A tryptophan sits on the beta sheet of CyaY, an iron-sulfur cluster assembly protein from Betaproteobacteria, offering its broad ring to a helical minibinder of 75 residues. All structures and outcomes here are computed, and none has been checked by experiment.

Target sequence: MNESEFLAVAVAVLDAIEVQVDRWYDEQDIDIEGERNGNVLTLSFEDRSQVVINTQAPMQEIWVASRSGGFHYRLQEDGSWFDSRNNKELADALSEIISEQANTGLRVSLS

Starting binder: MSEEEKKELMRFVVKNVLFYYAGYIGKEELYEELKGFSKEDLIEVLKELIKYNEGNPEIVEILKEVLKYVEEYMN

The two are predicted to dock like this:
Amino acid sequence: MNESEFLAVAVAVLDAIEVQVDRWYDEQDIDIEGERNGNVLTLSFEDRSQVVINTQAPMQEIWVASRSGGFHYRLQEDGSWFDSRNNKELADALSEIISEQANTGLRVSLS
Amino acid sequence: MSEEEKKELMRFVVKNVLFYYAGYIGKEELYEELKGFSKEDLIEVLKELIKYNEGNPEIVEILKEVLKYVEEYMN
Repeated sequence: MNESEFLAVAVAVLDAIEVQVDRWYDEQDIDIEGERNGNVLTLSFEDRSQVVINTQAPMQEIWVASRSGGFHYRLQEDGSWFDSRNNKELADALSEIISEQANTGLRVSLS
Repeated sequence: MSEEEKKELMRFVVKNVLFYYAGYIGKEELYEELKGFSKEDLIEVLKELIKYNEGNPEIVEILKEVLKYVEEYMN
């Protein structure tokens, strides 16, 4: 996968997360604020903790920095993003991380 | 340094830079984490990360500050 193709797919993931965070706020009064700057999406929680999600083109990875740690995900043939060190899919990992930092059950859905 | 070793060092640098950006560590801890590595290896990795991360201006600014620290204060 070339850099341009990687960024297109990875940016779409950030867009999908941003849209879902906005909907949680608008429809469920979930107090998570998303800020986007380039290929970095920052989620800010009520307790002032953050989750930073960004693209790293040199490794062709999506990175997540959270209270629980730093994780990186690679695109699989089935379209999912997988962390081989922790055996976690990105959508599952984000759901757990965001639910913990928001203190409520939330589900991230990525295609 | 091999390509795999370079990628692993890039991952370590990215992890700490993102933790700093996210507010989980301060600048002193960011620099302290780097001291176990070769100055020359860090410079190579930092220059490559800066080059390829042009779309992330806030991250690039942090990488440039780290590079300056490594060049000026590490042996």

The binder's first helix lies across that tryptophan, target Trp63. Each mutant is compared with the parent, the best design so far, and substitutions are always in the binder.

## Mutant 1

Tyr21 to Gly removes a ring lying against target Val40 and Val52, while Tyr52 to Phe trims the hydroxyl from one against target Pro58. The pair is predicted to destabilize the complex greatly. No reliable binding pose emerges, so neither new residue's contacts can be read. Glycine may cost both packing and helix stability.

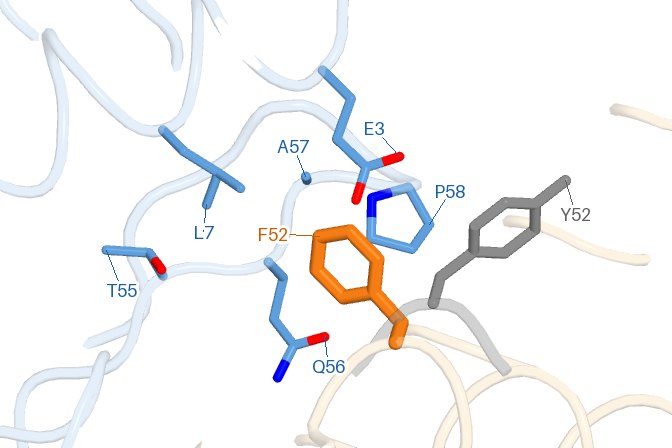
Tyr52 to Phe near target Ala57 and Pro58, with the old side chain gray, the new one orange and target residues blue. Throughout, dashed lines are the polar contacts of just the one model drawn; the text goes by what most predictions agree on, which may be fewer bonds.

## Mutant 2

Met10 to Leu changes a neighbor of target Pro58 and Met59. Arg11 to Asn replaces a residue that touches target Met59, Trp63 and His72 and forms a salt bridge with Glu61. Predicted binding is much weaker. Leu10 only grazes the target, Asn11 keeps just the tryptophan, and binder Glu8 loses its salt bridge to target Arg85. Both replacements probably lack reach.

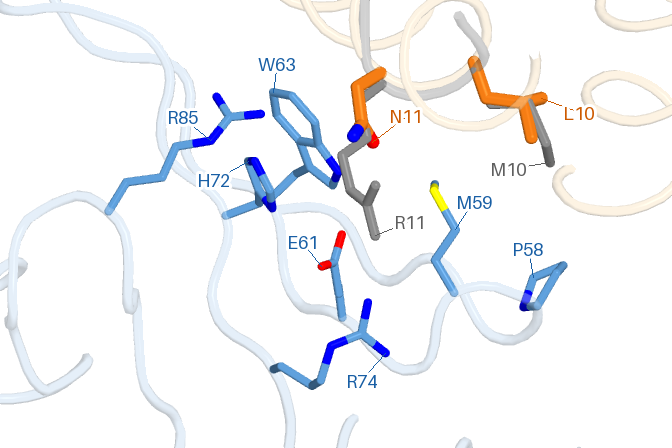
Arg11 to Asn and Met10 to Leu near target Met59, Glu61 and Trp63.

## Mutant 3

Phe19, covering target Ala65, Gly69 and Gly70, goes to Thr, and Ala22, brushing target Gln50 and Val52, goes to Ser. This mutant is expected to be a far weaker binder. Thr19 makes no lasting contact and Ser22 remains marginal. Such a flat patch likely needs a larger side chain to cover it.

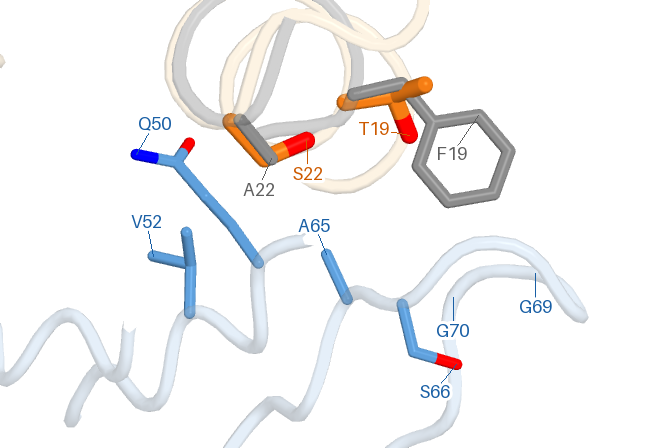
Phe19 to Thr and Ala22 to Ser near target Val52, Ala65 and Gly69.

## Mutant 4

Lys15 to Val alters a contact with target Trp63, and Leu49 to Lys puts a charge where leucine skims target Gln56, Pro58 and Met59. The complex is predicted to be strongly destabilized. Val15 keeps the tryptophan and Lys49 hydrogen-bonds to target Gln56, but binder Glu8, Met10 and Arg11 each lose a contact, suggesting that the first helix shifts.

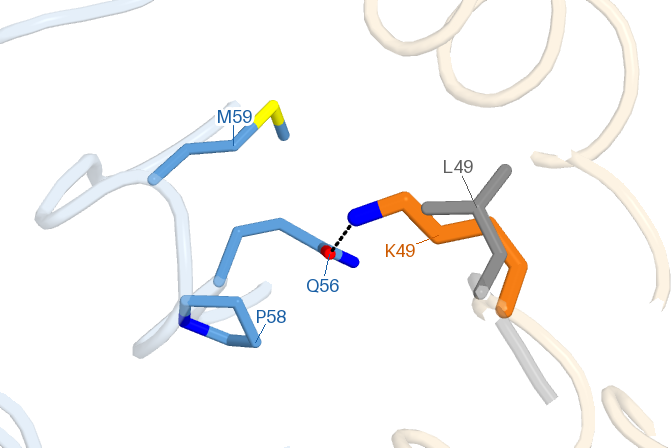
Leu49 to Lys near target Gln56, Pro58 and Met59.

## Mutant 5

Leu49 to Arg changes the same lightly touching residue, alongside Asn53 to Asp at a hydrogen bond with target Gln56. The mutant is predicted to bind much more weakly. Arg49 takes over bonding to that glutamine, Asp53 hardly reaches the target, and binder Met10 and Val14 lose some packing. As with lysine, a long charged residue at 49 may disturb its neighbors.

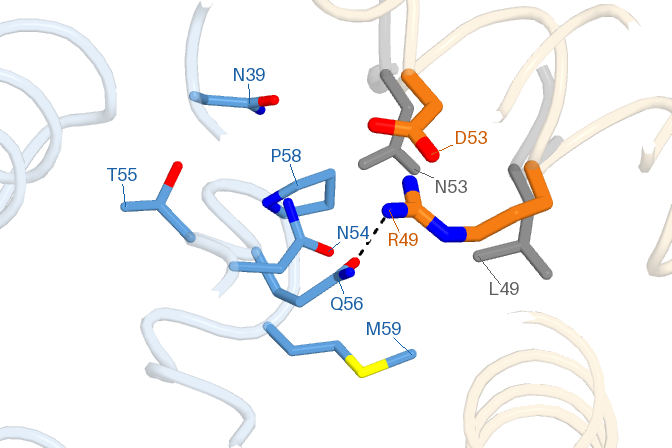
Leu49 to Arg and Asn53 to Asp near target Asn39 and Gln56.

## Mutant 6

Arg11 to Ala cuts back the partner of target Glu61. Asn56 to Gln lengthens a loop residue bonded to the backbone of target Asn39 and Thr55. A far weaker binder is expected. Gln56 in the binder bonds to target Asn54 instead, while Ala11 touches only Trp63. Both salt bridges vanish, a plausible cause.

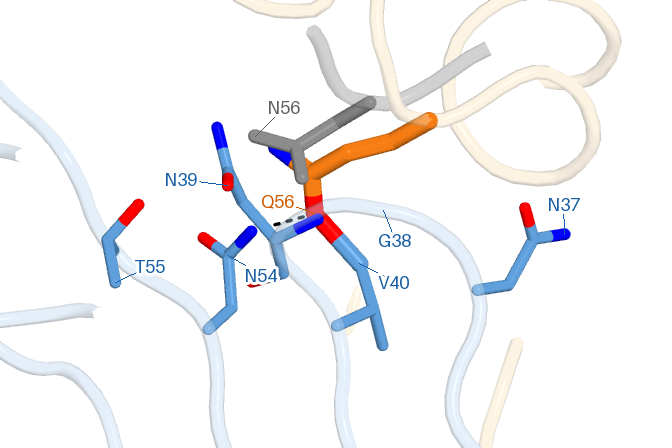
Asn56 to Gln near target Asn39, Asn54 and Thr55.

## Mutant 7

Phe19 to Leu exchanges the ring over target Ala65, Gly69 and Gly70 for a branched chain, and Leu46 to Ile changes a residue with no steady target contact. Together they are predicted to stabilize the complex. Leu19 rests on target Gly69, and binder Tyr24 gains a hydrogen bond to target Gln101. Other contacts are lost, however, so the gain is not clearly explained. This mutant becomes the parent.

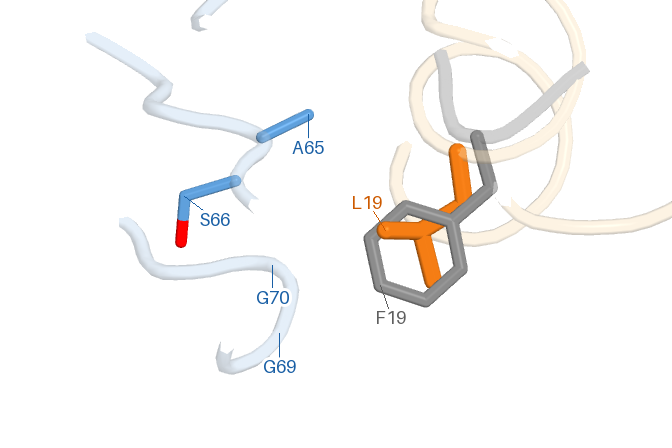
Phe19 to Leu near target Ala65, Gly69 and Gly70.

## Mutant 8

Tyr24 to Arg replaces a ring that lies against target Ser66 and hydrogen-bonds to Gln101 and the backbone of Gln50 and Arg67. Glu58 to Lys reverses a charge just within reach of target Asn37. Binding is predicted to weaken. Arg24 retains only target Arg67, and Lys58 has no steady partner. A flexible chain probably cannot bridge these residues as tyrosine does.

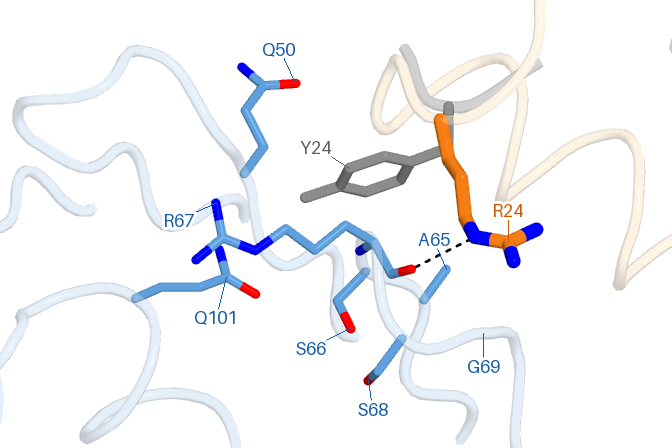
Tyr24 to Arg near target Gln50, Arg67 and Gln101.

## Mutant 9

Arg11 to Thr shortens the residue paired with target Glu61, while Val14 to Met extends one against target Gln56 and Trp63. This combination is predicted to destabilize the complex severely. Met14 keeps valine's partners, and Thr11 touches target Trp63 and His72, but the loss of both salt bridges again looks costly.

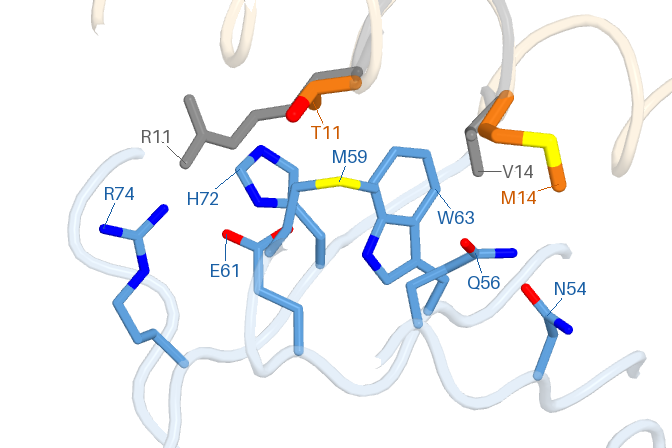
Arg11 to Thr and Val14 to Met near target Gln56, Glu61 and Trp63.

## Mutant 10

Leu18, against target Asn54 and Trp63, goes to Ile, and Asn56, now touching only target Val40, goes to Val. The mutant is expected to be a weaker binder. Ile18 trades target Asn54 for Ala65, and Val56 adds Asn37. The contacts offer little explanation, though isoleucine's branching near the backbone may fit less well.

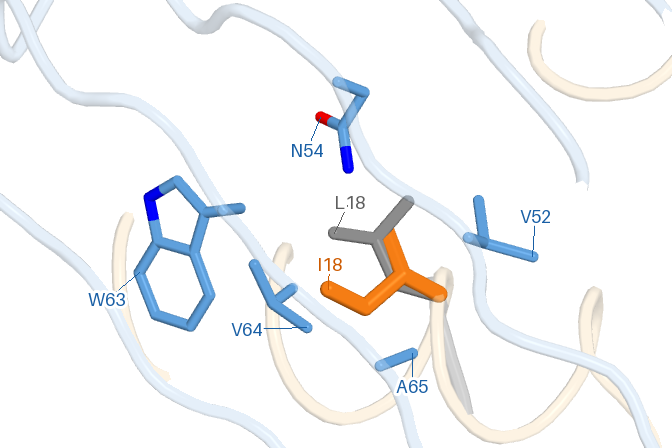
Leu18 to Ile near target Asn54, Trp63 and Ala65.

## Mutant 11

Glu8 to Ile removes the acid paired with target Arg85, and Lys15 to Asn shortens a chain lying along target Trp63. Weaker binding is predicted. Asn15 still meets the tryptophan, but Ile8 finds no partner, so the missing salt bridge is a likely contributor.

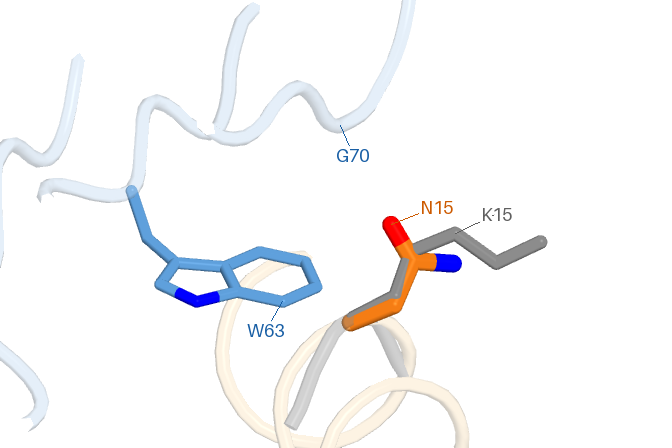
Lys15 to Asn near target Trp63 and Gly70.

## Mutant 12

Arg11 to Gln neutralizes the partner of target Glu61, and Ile59 to Thr changes a residue grazing target Val40. The pair is predicted to destabilize the complex. Thr59 stays peripheral, while Gln11 hydrogen-bonds to target Glu61 and keeps Met59 and Trp63. Glutamine seems only a partial stand-in, since both salt bridges are gone.

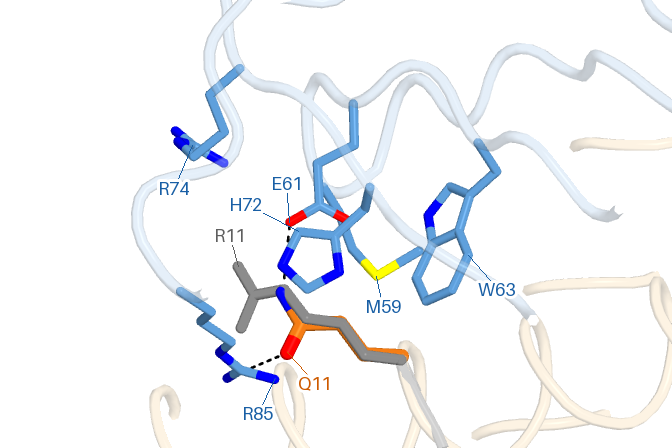
Arg11 to Gln near target Met59, Glu61 and Trp63.

## Mutant 13

Val14 to His places a polar ring where valine meets target Gln56 and Trp63, accompanied by Asn56 to Val beside target Val40. The result is expected to be a much weaker binder. Val56 keeps its neighbor and His14 hydrogen-bonds to target Asn54 and Gln56, yet binder Lys7 and Met10 lose target Met59. The extra bulk may displace the helix.

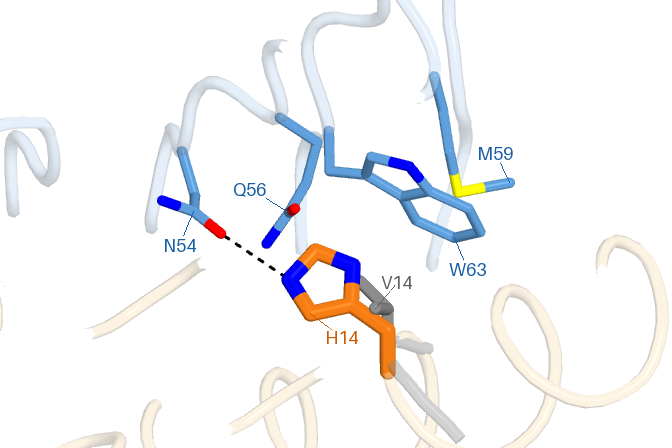
Val14 to His near target Asn54, Gln56 and Trp63.

## Mutant 14

Leu18 to Asn makes a contact with target Asn54 and Trp63 polar, and Ala22 to Leu enlarges one with target Val52. Predicted binding weakens sharply. Asn18 bonds to target Asn54 but leaves the tryptophan. Leu22 spreads onto target Gln50, Ala65 and Ser66, apparently crowding binder Tyr24, which loses that glutamine.

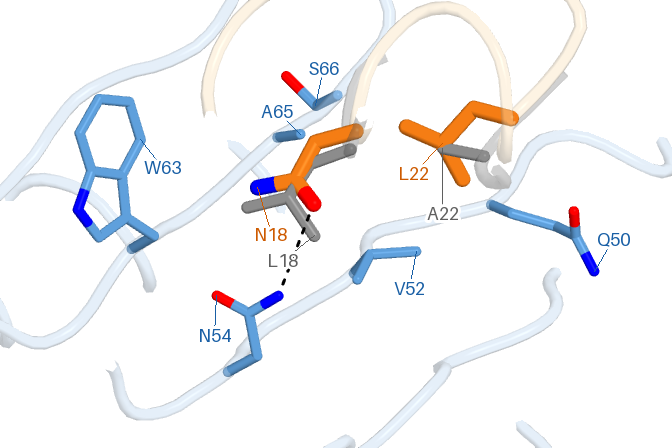
Ala22 to Leu and Leu18 to Asn near target Gln50, Asn54 and Trp63.

## Mutant 15

Val14 to Ile adds a carbon beside target Gln56 and Trp63, while Tyr24 to His shrinks the ring spanning target Gln50, Arg67 and Gln101. This mutant is predicted to bind more weakly. Ile14 keeps the same partners and His24 preserves both backbone hydrogen bonds, but the bond to target Gln101 is lost, probably because histidine is too short.

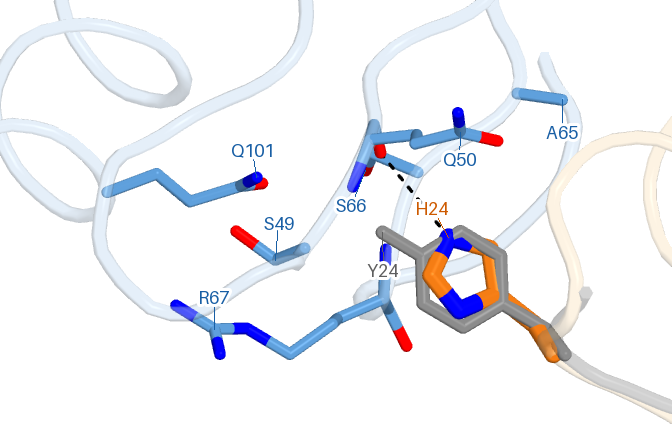
Tyr24 to His near target Gln50, Arg67 and Gln101.

## Mutant 16

Leu19 to Tyr returns a ring to the position over target Gly69, and Gly55 to Ser adds a side chain where the binder skims target Asn37, Gly38 and Asn39. Predicted binding is essentially unchanged. Tyr19 bonds to the backbone of target Ser66 and Gly69, and Ser55 to that of Asn39. Binder Tyr24 loses its bond to target Gln101, perhaps offsetting these gains. The parent is kept.

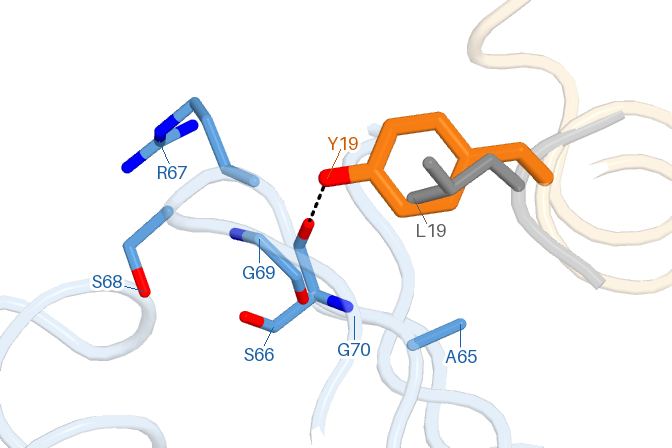
Leu19 to Tyr near target Ala65, Ser66 and Gly69.

## Mutant 17

Tyr21 to His puts a smaller ring at the contact with target Val52, and Asn56 to Ala trims the residue beside target Val40. The mutant is predicted to bind more tightly. Both contacts persist, while binder Lys15 gains target Gly70, binder Tyr52 gains target Ala57, and binder Asn53 bonds to target Asn39. Smaller side chains may let the binder settle closer, though neither can be credited alone. Both are carried forward.

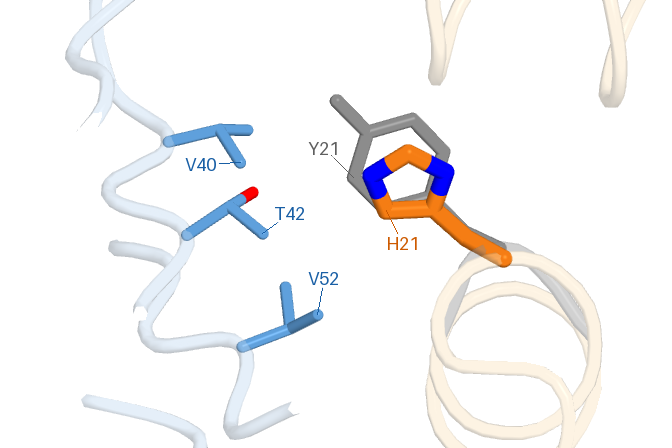
Tyr21 to His near target Val40, Thr42 and Val52.

## What the predictions favor

The best design combines Phe19 to Leu, Leu46 to Ile, Tyr21 to His and Asn56 to Ala, and is expected to be a far stronger binder than the starting design.

Final binder: MSEEEKKELMRFVVKNVLLYHAGYIGKEELYEELKGFSKEDLIEVIKELIKYNEGAPEIVEILKEVLKYVEEYMN

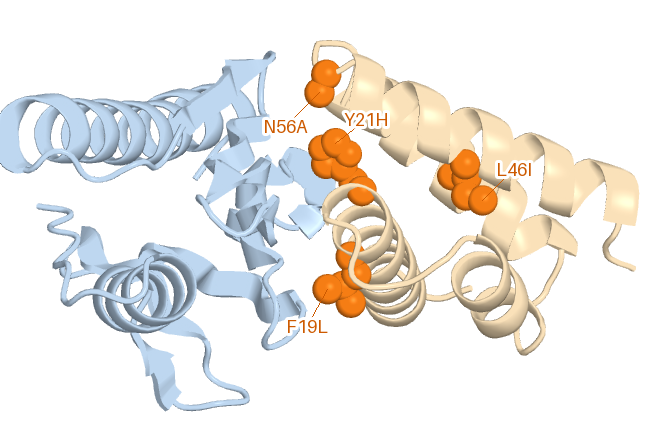
The final complex, with the target pale blue, the binder pale orange and the substituted side chains as orange spheres.

Since substitutions came in pairs, each preference is an inference. Around target Trp63, the predictions favor close packing from a compact Val14, a hydrophobic Leu18 and the long chain of Lys15. Beside these, binder Arg11 and Glu8 pair with target Glu61 and Arg85, and binder Met10 covers target Pro58 and Met59.

Farther along, the target's glycine-rich patch suits a sizable residue such as leucine or tyrosine at binder position 19. The models also favor a modest ring at 21, alanine at 22 and 56, tyrosine at 24 to reach target Gln101, and Asn53 to bond with target Gln56.

The predictions argue against shortening Arg11, enlarging positions 14 or 22, putting glycine at 21 or placing a positive charge at 49. New hydrogen bonds that come at the expense of packing around target Trp63 and Met59 are best avoided.